Student: How does an antibody grip a largely helical surface where arginines and histidines sit among acidic, polar and greasy groups? That is the problem posed by a helix-turn-helix type 11 domain-containing protein from Staphylococcus.

The target is: MNQPYRLLSIYTDLILGREVNKVYVANEWGVSCRTIQRDIAHIRNYMHESEEWHILDNPVIYDHETDSYYLNNDITENRNYYFDHAIKMIMKNKND

The starting antibody Fv is: VH: QVQLVQSGAEVKKPGASVKVSCKASGYTFTKSSSHWVRQAPGQRLEWMGDIDPNIGETGYNQKFKGRVTITRDTSASTAYMELSSLRSEDTAVYYCARDYMTYLESWGQGTLVTVSS VL: DIVMTQSPLSLPVTPGEPASISCRSRQSSLYSDDIDDLAWYLQKPGQSPQLLIYKISNRASGVPDRFSGSGSGTDFTLKISRVEAEDVGVYYCFQDYELPLTFGGGTKLEIK

In silico complex, binder last:
């Protein structure tokens, strides 16, 4: 599957409060762990450059012990805001 | 064991291009990213970019954007780095390296590229 | 880009004595959970770099136990408990938690 679907899948998992294990996702998509790390960097850059998200210094946390990524818990009060943005992105793609 | 064997030294004129090869053995080529790192004389190591050899996706250091192209041939277990619009400051030793679980664990012997008028 | 600054730049050492090399990142706080992806490489004269330490403190396969790494945040240290003649070369720290991946400026270890 190509990069746009992979990025959307990872982004969606993060927004839904799921942990994204680097090795598991790499195996699932048939890519290297470095590719997953790059995907996370793209997601971080998107969030950092967006006026809606940029107030979060580190929106995606990496847990070294579990080798997993997750959404920064400090944004839980704004979780509805981020969830609404994800839904809008999905709805926009459906209308295309 | 793990081996990365690079193509031989090259001498180029400014404005030309160079393509360096890196043949891998001793591991499953499609399961480890290949990286390119250069070292100008007396200078630090400098990361240029990498490629996922299974799907061909690349990441580049912005410093080289538009000039570096990293490719691979999975049937030959070989990665390639092409640097275009060469300048004298591109004179360096170019290394390939195998990325194992996000570590640059194994390195090629290096390829000297000399850019002179 | 994360700038990695090493000190000293040159480190003459008497064989059998300890050595300590410092590495500091200028900016790392945006992804603090990724700071564990710091590595140390040794480039012996005329050779390719070789991995010594990964994830701050883990020795790579075949690396003698006289090499140890430590640190957290923005400050990291490589220690050699008893320097041997074969340890001569340039030591580089390397961060692998933010693109582009970057190396320190190097520390040249020499025998006095």
């Amino acid at each position: 599957m190509n990069q746009p679907y992979r990025l959307l899948s990872i982004y969606t998992d993060l927004i839904l409060g799921r942990e994204v294990n680097k090795v598991y996702v790499a195996n699932e998509w048939g890519v290297s762990c470095r590719t997953i790390q790059r995907d996370i960097a793209h997601i971080r850059n998107y969030m950092h450059e967006s006026e809606e998200w940029h107030i979060l210094d580190n929106p995606v946390i990496y847990d070294h012990e579990t080798d997993s990524y997750y959404l920064n818990n400090d944004i839980t009060e704004n979780r509805n805001y981020y969830f609404d943005h994800a839904i809008k992105m999905i709805m926009k793609n459906k209308n295309d | 064991q793990v081996q990365l064997v690079q193509s031989g030294a090259e001498v180029k004129k400014p404005g030309a291009s160079v393509k360096v090869s890196c043949k891998a053995s001793g591991y499953t080529f499609t399961k480890s990213s290949s990286h390119w790192v250069r070292q100008a004389p007396g200078q630090r190591l400098e990361w240029m970019g990498d490629i996922d050899p299974n799907i061909g996706e690349t990441g580049y250091n912005q410093k080289f954007k538009g000039r570096v192209t990293i490719t691979r041939d999975t049937s030959a277990s070989t990665a390639y780095m092409e640097l275009s619009s060469l300048r004298s400051e591109d004179t360096a030793v170019y290394y390939c390296a195998r990325d194992y679980m996000t570590y640059l664990e194994s390195w090629g012997q290096g390829t000297l590229v000399t850019v002179s008028s | 880009d994360i700038v990695m600054t090493q000190s000293p730049l040159s480190l003459p050492v008497t064989p059998g004595e300890p050595a300590s090399i410092s590495c500091r990142s200028r900016q790392s706080s945006l992804y603090s959970d990724d700071i564990d992806d710091l590595a140390w490489y040794l480039q012996k004269p005329g050779q390719s770099p070789q991995l010594l330490i990964y994830k701050i403190s883990n020795r790579a396969s075949g690396v003698p136990d006289r090499f140890s790494g430590s640190g957290s945040g923005t400050d990291f240290t490589l220690k050699i408990s008893r320097v041997e003649a074969e340890d001569v070369g340039v030591y580089y720290c390397f961060q692998d938690y933010e693109l582009p991946l970057t190396f320190g400026g190097g520390t040249k270890l020499e025998i006095k």

Tutor: It has to replace the water it strips from those groups with suitable partners. All structures and binding changes here are computed predictions, not measurements. Antibody residues are marked HC or LC, for heavy or light chain, and numbered sequentially along each chain; unmarked residues are the target's. Each variant is compared with the parent, the best design so far.

Student: HC M101, in CDR-H3, only grazes V23. Is HC M101I bad news for binding?

Tutor: No, the prediction is neither good nor bad, so the parent stays. Isoleucine settles against V23, LC L30 meets H48 and LC K55 pairs with D67, but HC T102 loses its backbone hydrogen bond to R34. These changes may offset one another.

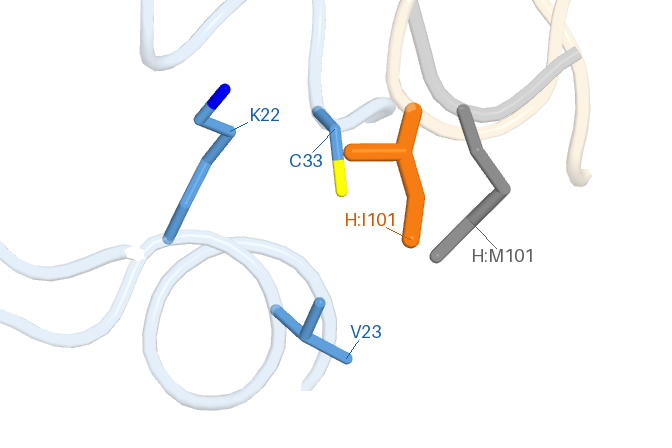
HC M101I beside K22, V23 and C33, with the old side chain gray, the new one orange and target residues blue. Here and below, any dashes link polar atoms that lie close in one sampled model; the discussion ignores those that don't recur across predictions.

Student: LC L99, in CDR-L3, rests against R38. Does the LC L99V variant gain or lose affinity?

Tutor: Neither; predicted affinity is about the same. The shorter valine has no lasting contact, while LC Y31 reaches H48 and LC K55 pairs with D67, perhaps compensating.

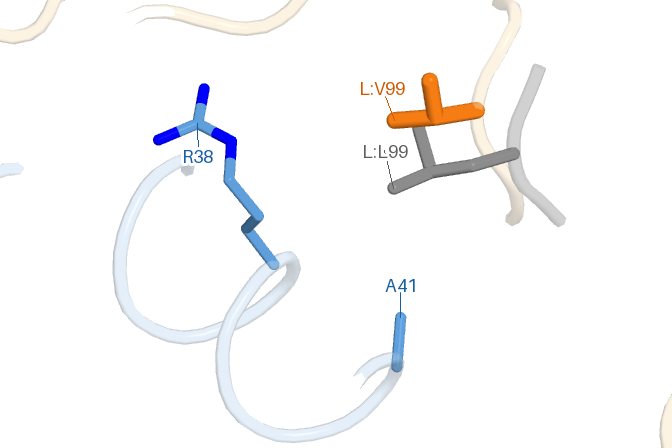
LC L99V with the target's R38 and A41.

Student: LC D34, in CDR-L1, has no stable target partner. Suppose LC D34S were present. Would this be a poorer binder?

Tutor: No, it is modelled as about as good as before. Serine finds no partner either. Contacts appear elsewhere with K22, H48 and H64, but bring no evident benefit.

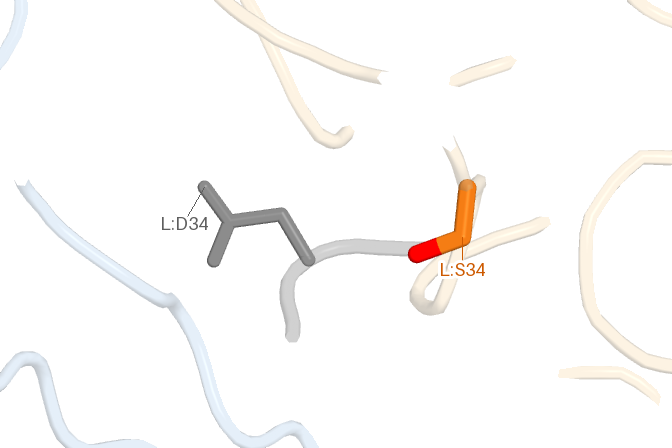
LC D34S, with the parent laid onto the new pose and no target residue near enough to draw.

Student: HC D52, in CDR-H2, hydrogen-bonds to S32, its backbone and T35. Verdict on HC D52F?

Tutor: Strongly detrimental in the prediction, with no reliable binding arrangement. A phenyl ring cannot make those hydrogen bonds, and probably fits poorly in such a polar spot.

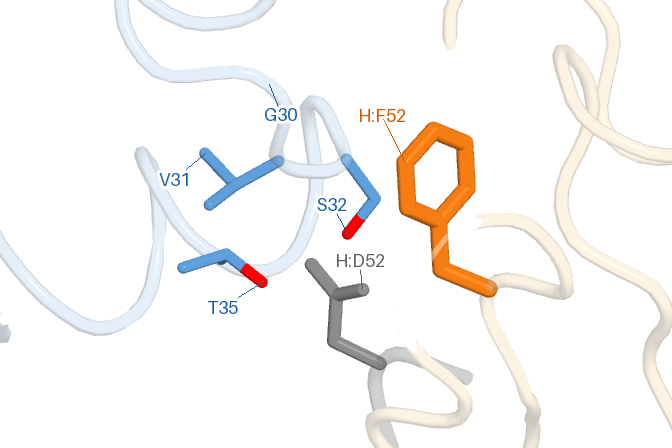
HC D52F with the target's G30, V31, S32 and T35.

Student: HC D99, in CDR-H3, lies against R34 and forms a salt bridge with it. How does HC D99Y change binding?

Tutor: It erodes predicted binding. The complex is too uncertain to read contacts from, but a bulky neutral ring may crowd the arginine while removing its countercharge.

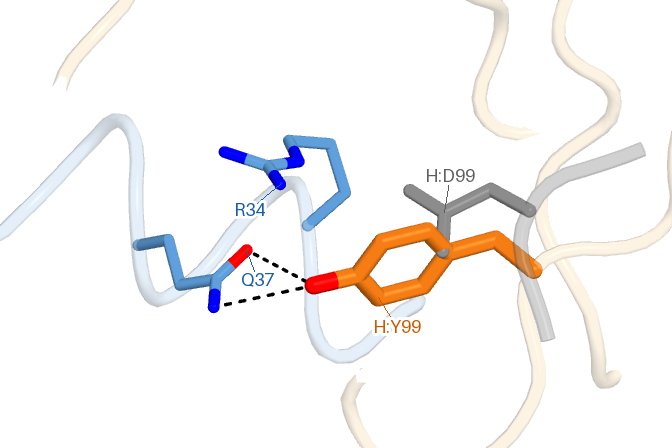
HC D99Y with the target's R34 and Q37.

Student: LC D96, in CDR-L3, also forms a salt bridge with R34, and its backbone bonds to Q37. If we introduce LC D96S, should we expect improvement?

Tutor: No, expect no meaningful change. Serine keeps the Q37 bond and hydrogen-bonds to R34 through both side chain and backbone, which plausibly stands in for the lost charge.

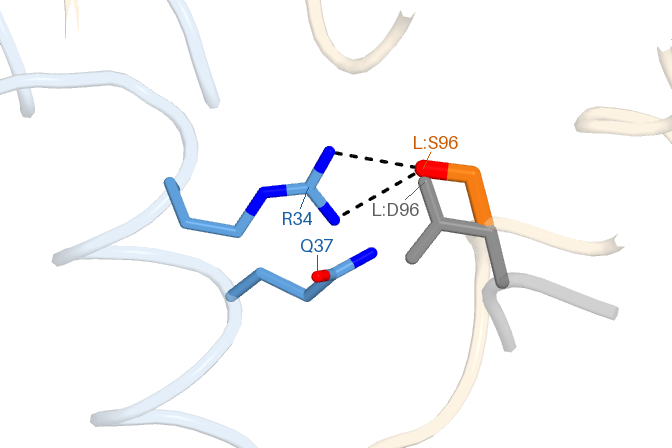
LC D96S with the target's R34 and Q37.

Student: HC N54, in CDR-H2, hydrogen-bonds to the backbone of G30. Is HC N54D bad news?

Tutor: Yes, it's bad news for predicted binding, and the antibody's placement becomes uncertain. Asparagine's amide can donate a hydrogen bond to a backbone carbonyl. Aspartate has a similar shape but cannot, which likely explains the loss.

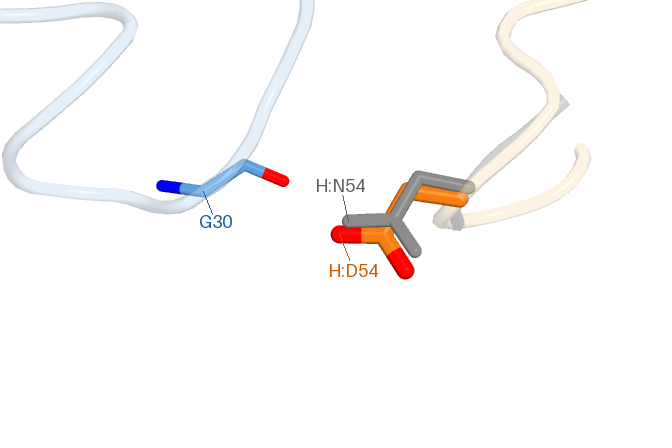
HC N54D beside the target's G30.

Student: LC Y31, in CDR-L1, leans on R44 and N58. Tell me whether LC Y31L gains or loses affinity.

Tutor: Neither; computed affinity holds level. Leucine lies against R44, N45 and H48, suggesting that this patch accepts nonpolar bulk without needing an aromatic ring.

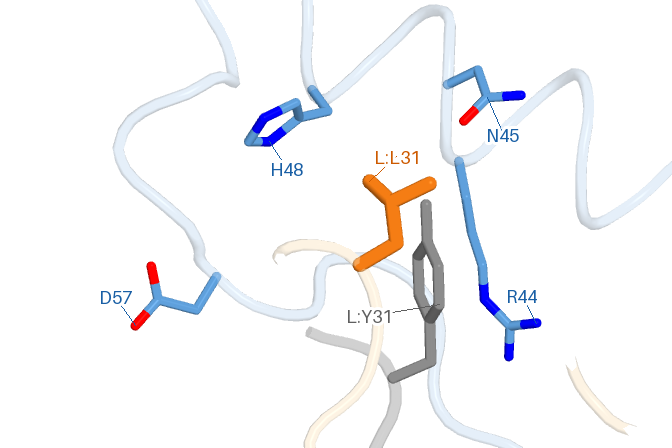
LC Y31L near R44, N45, H48 and D57, with the parent laid onto the new pose.

Student: Back at HC N54 and its bond to G30, would HC N54L make a poorer binder?

Tutor: Yes, a far poorer one is predicted, with no trustworthy structure for the complex. Leucine, like aspartate, lacks a side-chain donor, and it gives up polarity too. Both variants point to a need for the amide.

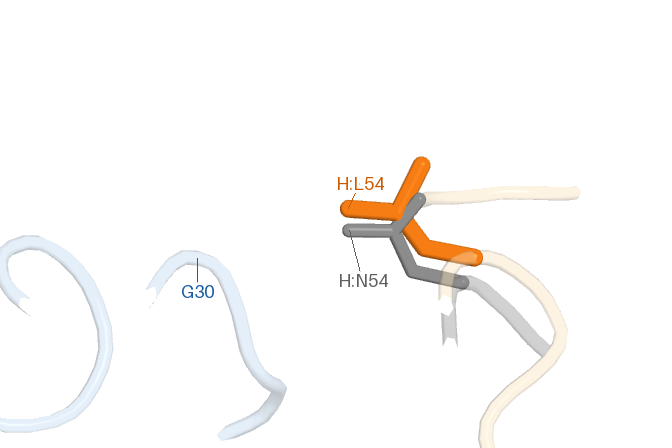
HC N54L beside the target's G30.

Student: LC S32, in CDR-L1, just brushes N58. Verdict on LC S32R?

Tutor: Neutral, by prediction. The new arginine sits near R44, another positive charge, while LC Y31 gains H48 and LC K55 pairs with D67. Any repulsion may be balanced by those gains.

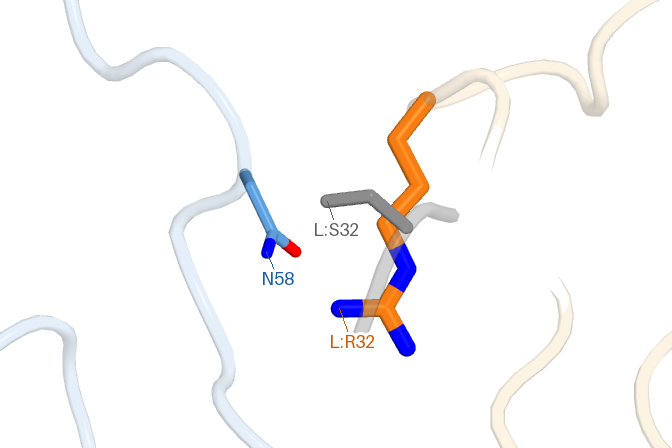
LC S32R near N58, with the parent laid onto the new pose.

Student: HC G59, in CDR-H2, hardly reaches R38. Briefly, how does HC G59Y change binding?

Tutor: It leaves modelled binding as is. Tyrosine does lie against R38, so there seems to be room for a ring, but more contact need not mean more grip.

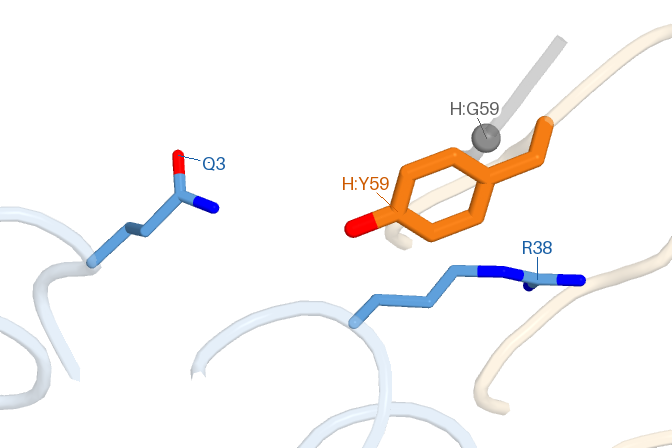
HC G59Y with the target's Q3 and R38.

Student: HC I55, in the same loop, nestles against V31. With HC I55W, should we expect improvement?

Tutor: No, expect a decline. No dependable arrangement emerges. Both residues are hydrophobic, so the likely trouble is tryptophan's size and shape beside the loop's hydrogen bonds.

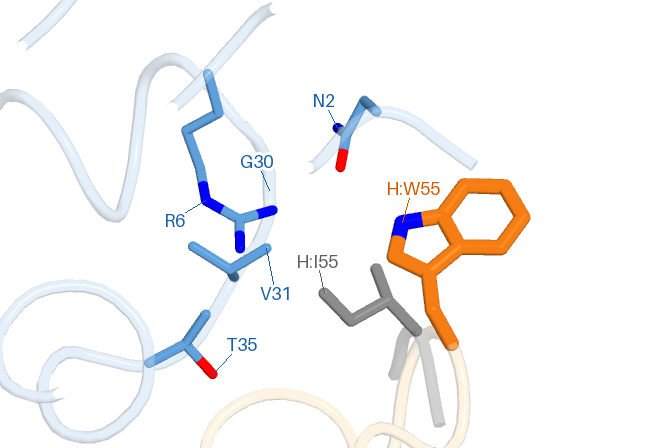
HC I55W with the target's N2, R6, G30, V31 and T35.

Student: Take HC D52 again, with its bonds to S32 and T35. Is HC D52I bad news?

Tutor: Yes, predicted binding falls, though less than with phenylalanine, and the geometry is again unresolved. Two differently shaped nonpolar residues both do harm, suggesting that the lost hydrogen bonds matter.

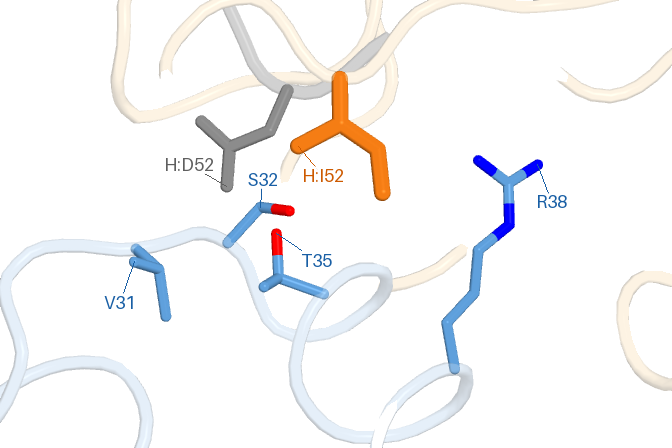
HC D52I with the target's V31, S32, T35 and R38.

Student: LC L30, in CDR-L1, bonds to N58 through its backbone. Does LC L30K gain or lose affinity?

Tutor: Neither, as computed. Lysine only skims D57 and the N58 bond goes, while LC K55 pairs with D67, possibly making up the difference. The parent is still the starting design.

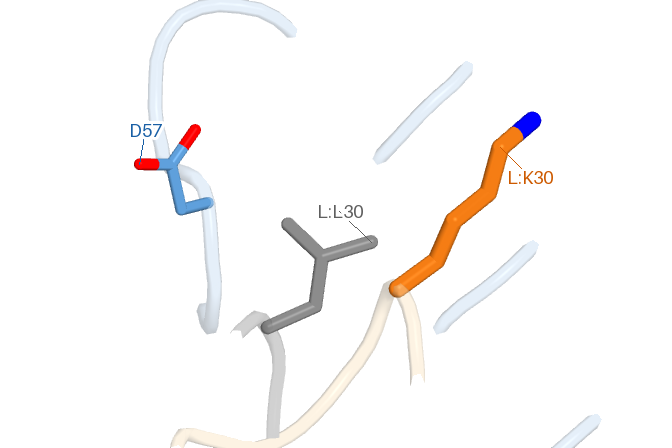
LC L30K beside the target's D57.

Student: LC D33, also in CDR-L1, makes no consistent target contact. Suppose LC D33N were present. Would the binder be poorer?

Tutor: No, it is predicted to be far better, and this variant becomes the parent. The antibody shifts, and asparagine hydrogen-bonds to H48 and the backbone of N58. The LC S32 backbone bonds to D57, HC T102 bonds to K22, LC Y31 trades R44 for H48, and LC D36 leaves H64. Removing a negative charge near D57 while adding a donor may let the loop settle closer.

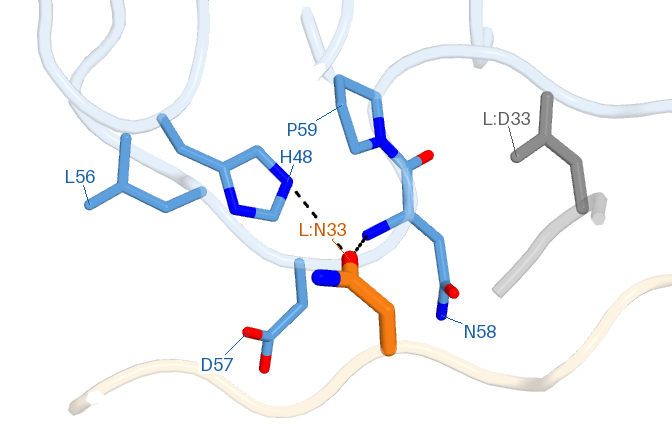
LC D33N near H48, D57 and N58, with the previous parent laid onto the new pose.

Student: In that parent, LC P100 in CDR-L3 has no regular contact with the target. Verdict on LC P100T?

Tutor: Beneficial in the prediction, so it joins LC D33N in the parent. Threonine has no regular contact either, but R34 changes partners: it gains packing and a salt bridge with HC D50, loses both with HC D99, and loses its bond to the HC T102 backbone. LC L99 also meets A41. The effect looks indirect, perhaps because replacing proline frees the loop's backbone.

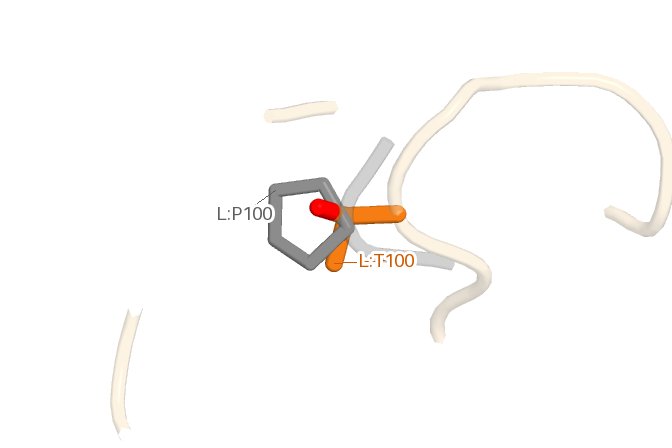
LC P100T, with no target residue near enough to draw.

Student: HC D99 now only grazes R34. How does HC D99S change binding?

Tutor: It leaves predicted binding as is, so the parent stays. Serine has no firm contact; HC D52 presses on S32 and HC M101 on D67, while HC S33 loses its bond to S32. With HC D50 holding R34, this acid seems dispensable. The tyrosine variant has a different parent, so its decline could reflect bulk, lost charge or both.

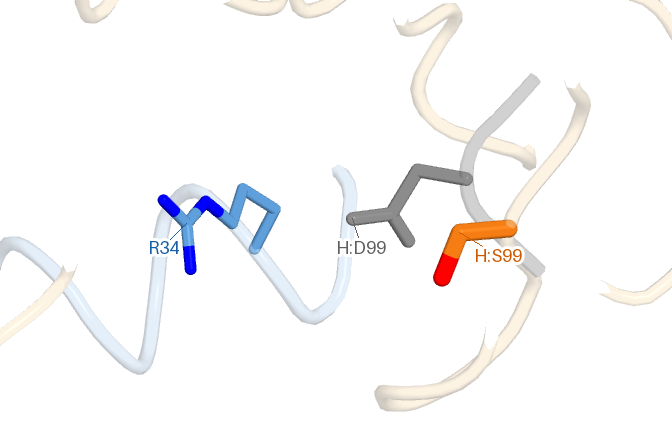
HC D99S beside the target's R34.

Student: LC Y97, in CDR-L3, lightly touches A41 and R44. If we introduce LC Y97F, should we expect improvement?

Tutor: No, expect no meaningful change, and the mutation is not kept. Phenylalanine rests on R44, and the hydroxyl appears to contribute little.

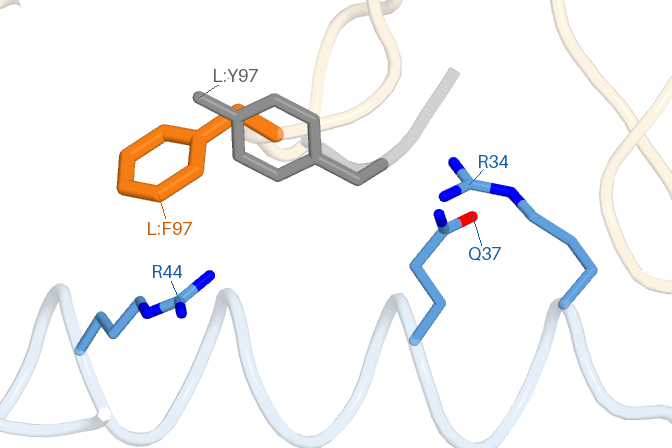
LC Y97F with the target's R34, Q37 and R44.

Student: Which design is best overall?

Tutor: The one carrying LC D33N and LC P100T. It is predicted to bind far better than the start, with moderate confidence in its interface.

Its sequence is: VH: QVQLVQSGAEVKKPGASVKVSCKASGYTFTKSSSHWVRQAPGQRLEWMGDIDPNIGETGYNQKFKGRVTITRDTSASTAYMELSSLRSEDTAVYYCARDYMTYLESWGQGTLVTVSS VL: DIVMTQSPLSLPVTPGEPASISCRSRQSSLYSNDIDDLAWYLQKPGQSPQLLIYKISNRASGVPDRFSGSGSGTDFTLKISRVEAEDVGVYYCFQDYELTLTFGGGTKLEIK

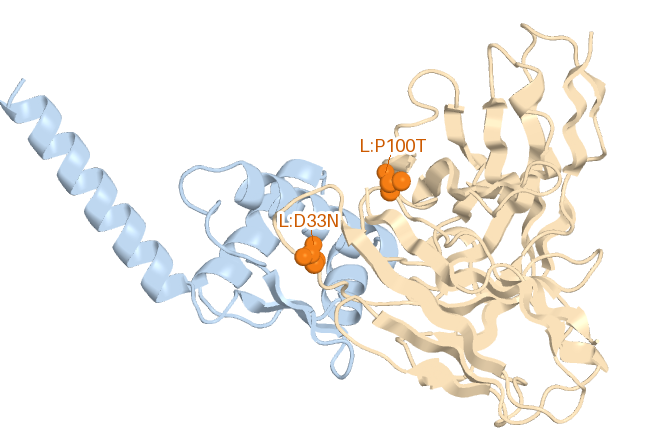
The final complex, with the target pale blue, the binder pale orange and the side chains from LC D33N and LC P100T as orange spheres.

Student: So what does this target want from a binder?

Tutor: The predictions favor a precise, mostly polar fit along G30 to T35: aspartate at HC 52 for S32 and T35, an amide at HC 54 for the G30 backbone, and a moderately sized hydrophobe at HC 55 for V31.

In the best model, acids meet the arginines: HC D50 pairs with R34 and R38, HC E57 with R6, and LC D36 with R44, though no variant tests those three. HC H35 and LC L101 flank R34, and LC L99 covers R38, A41 and H42.

The predicted gains come from a neutral amide at LC 33 and threonine in place of proline at LC 100. Both may work largely by repositioning their neighbors, since even the direct bonds of LC N33 do not persist in the final model. The other light-chain positions tried tolerate their mutations, but extra contacts alone bring little. The predictions argue against nonpolar residues at HC 52, losing the donor at HC 54, and large rings at HC 55 or HC 99.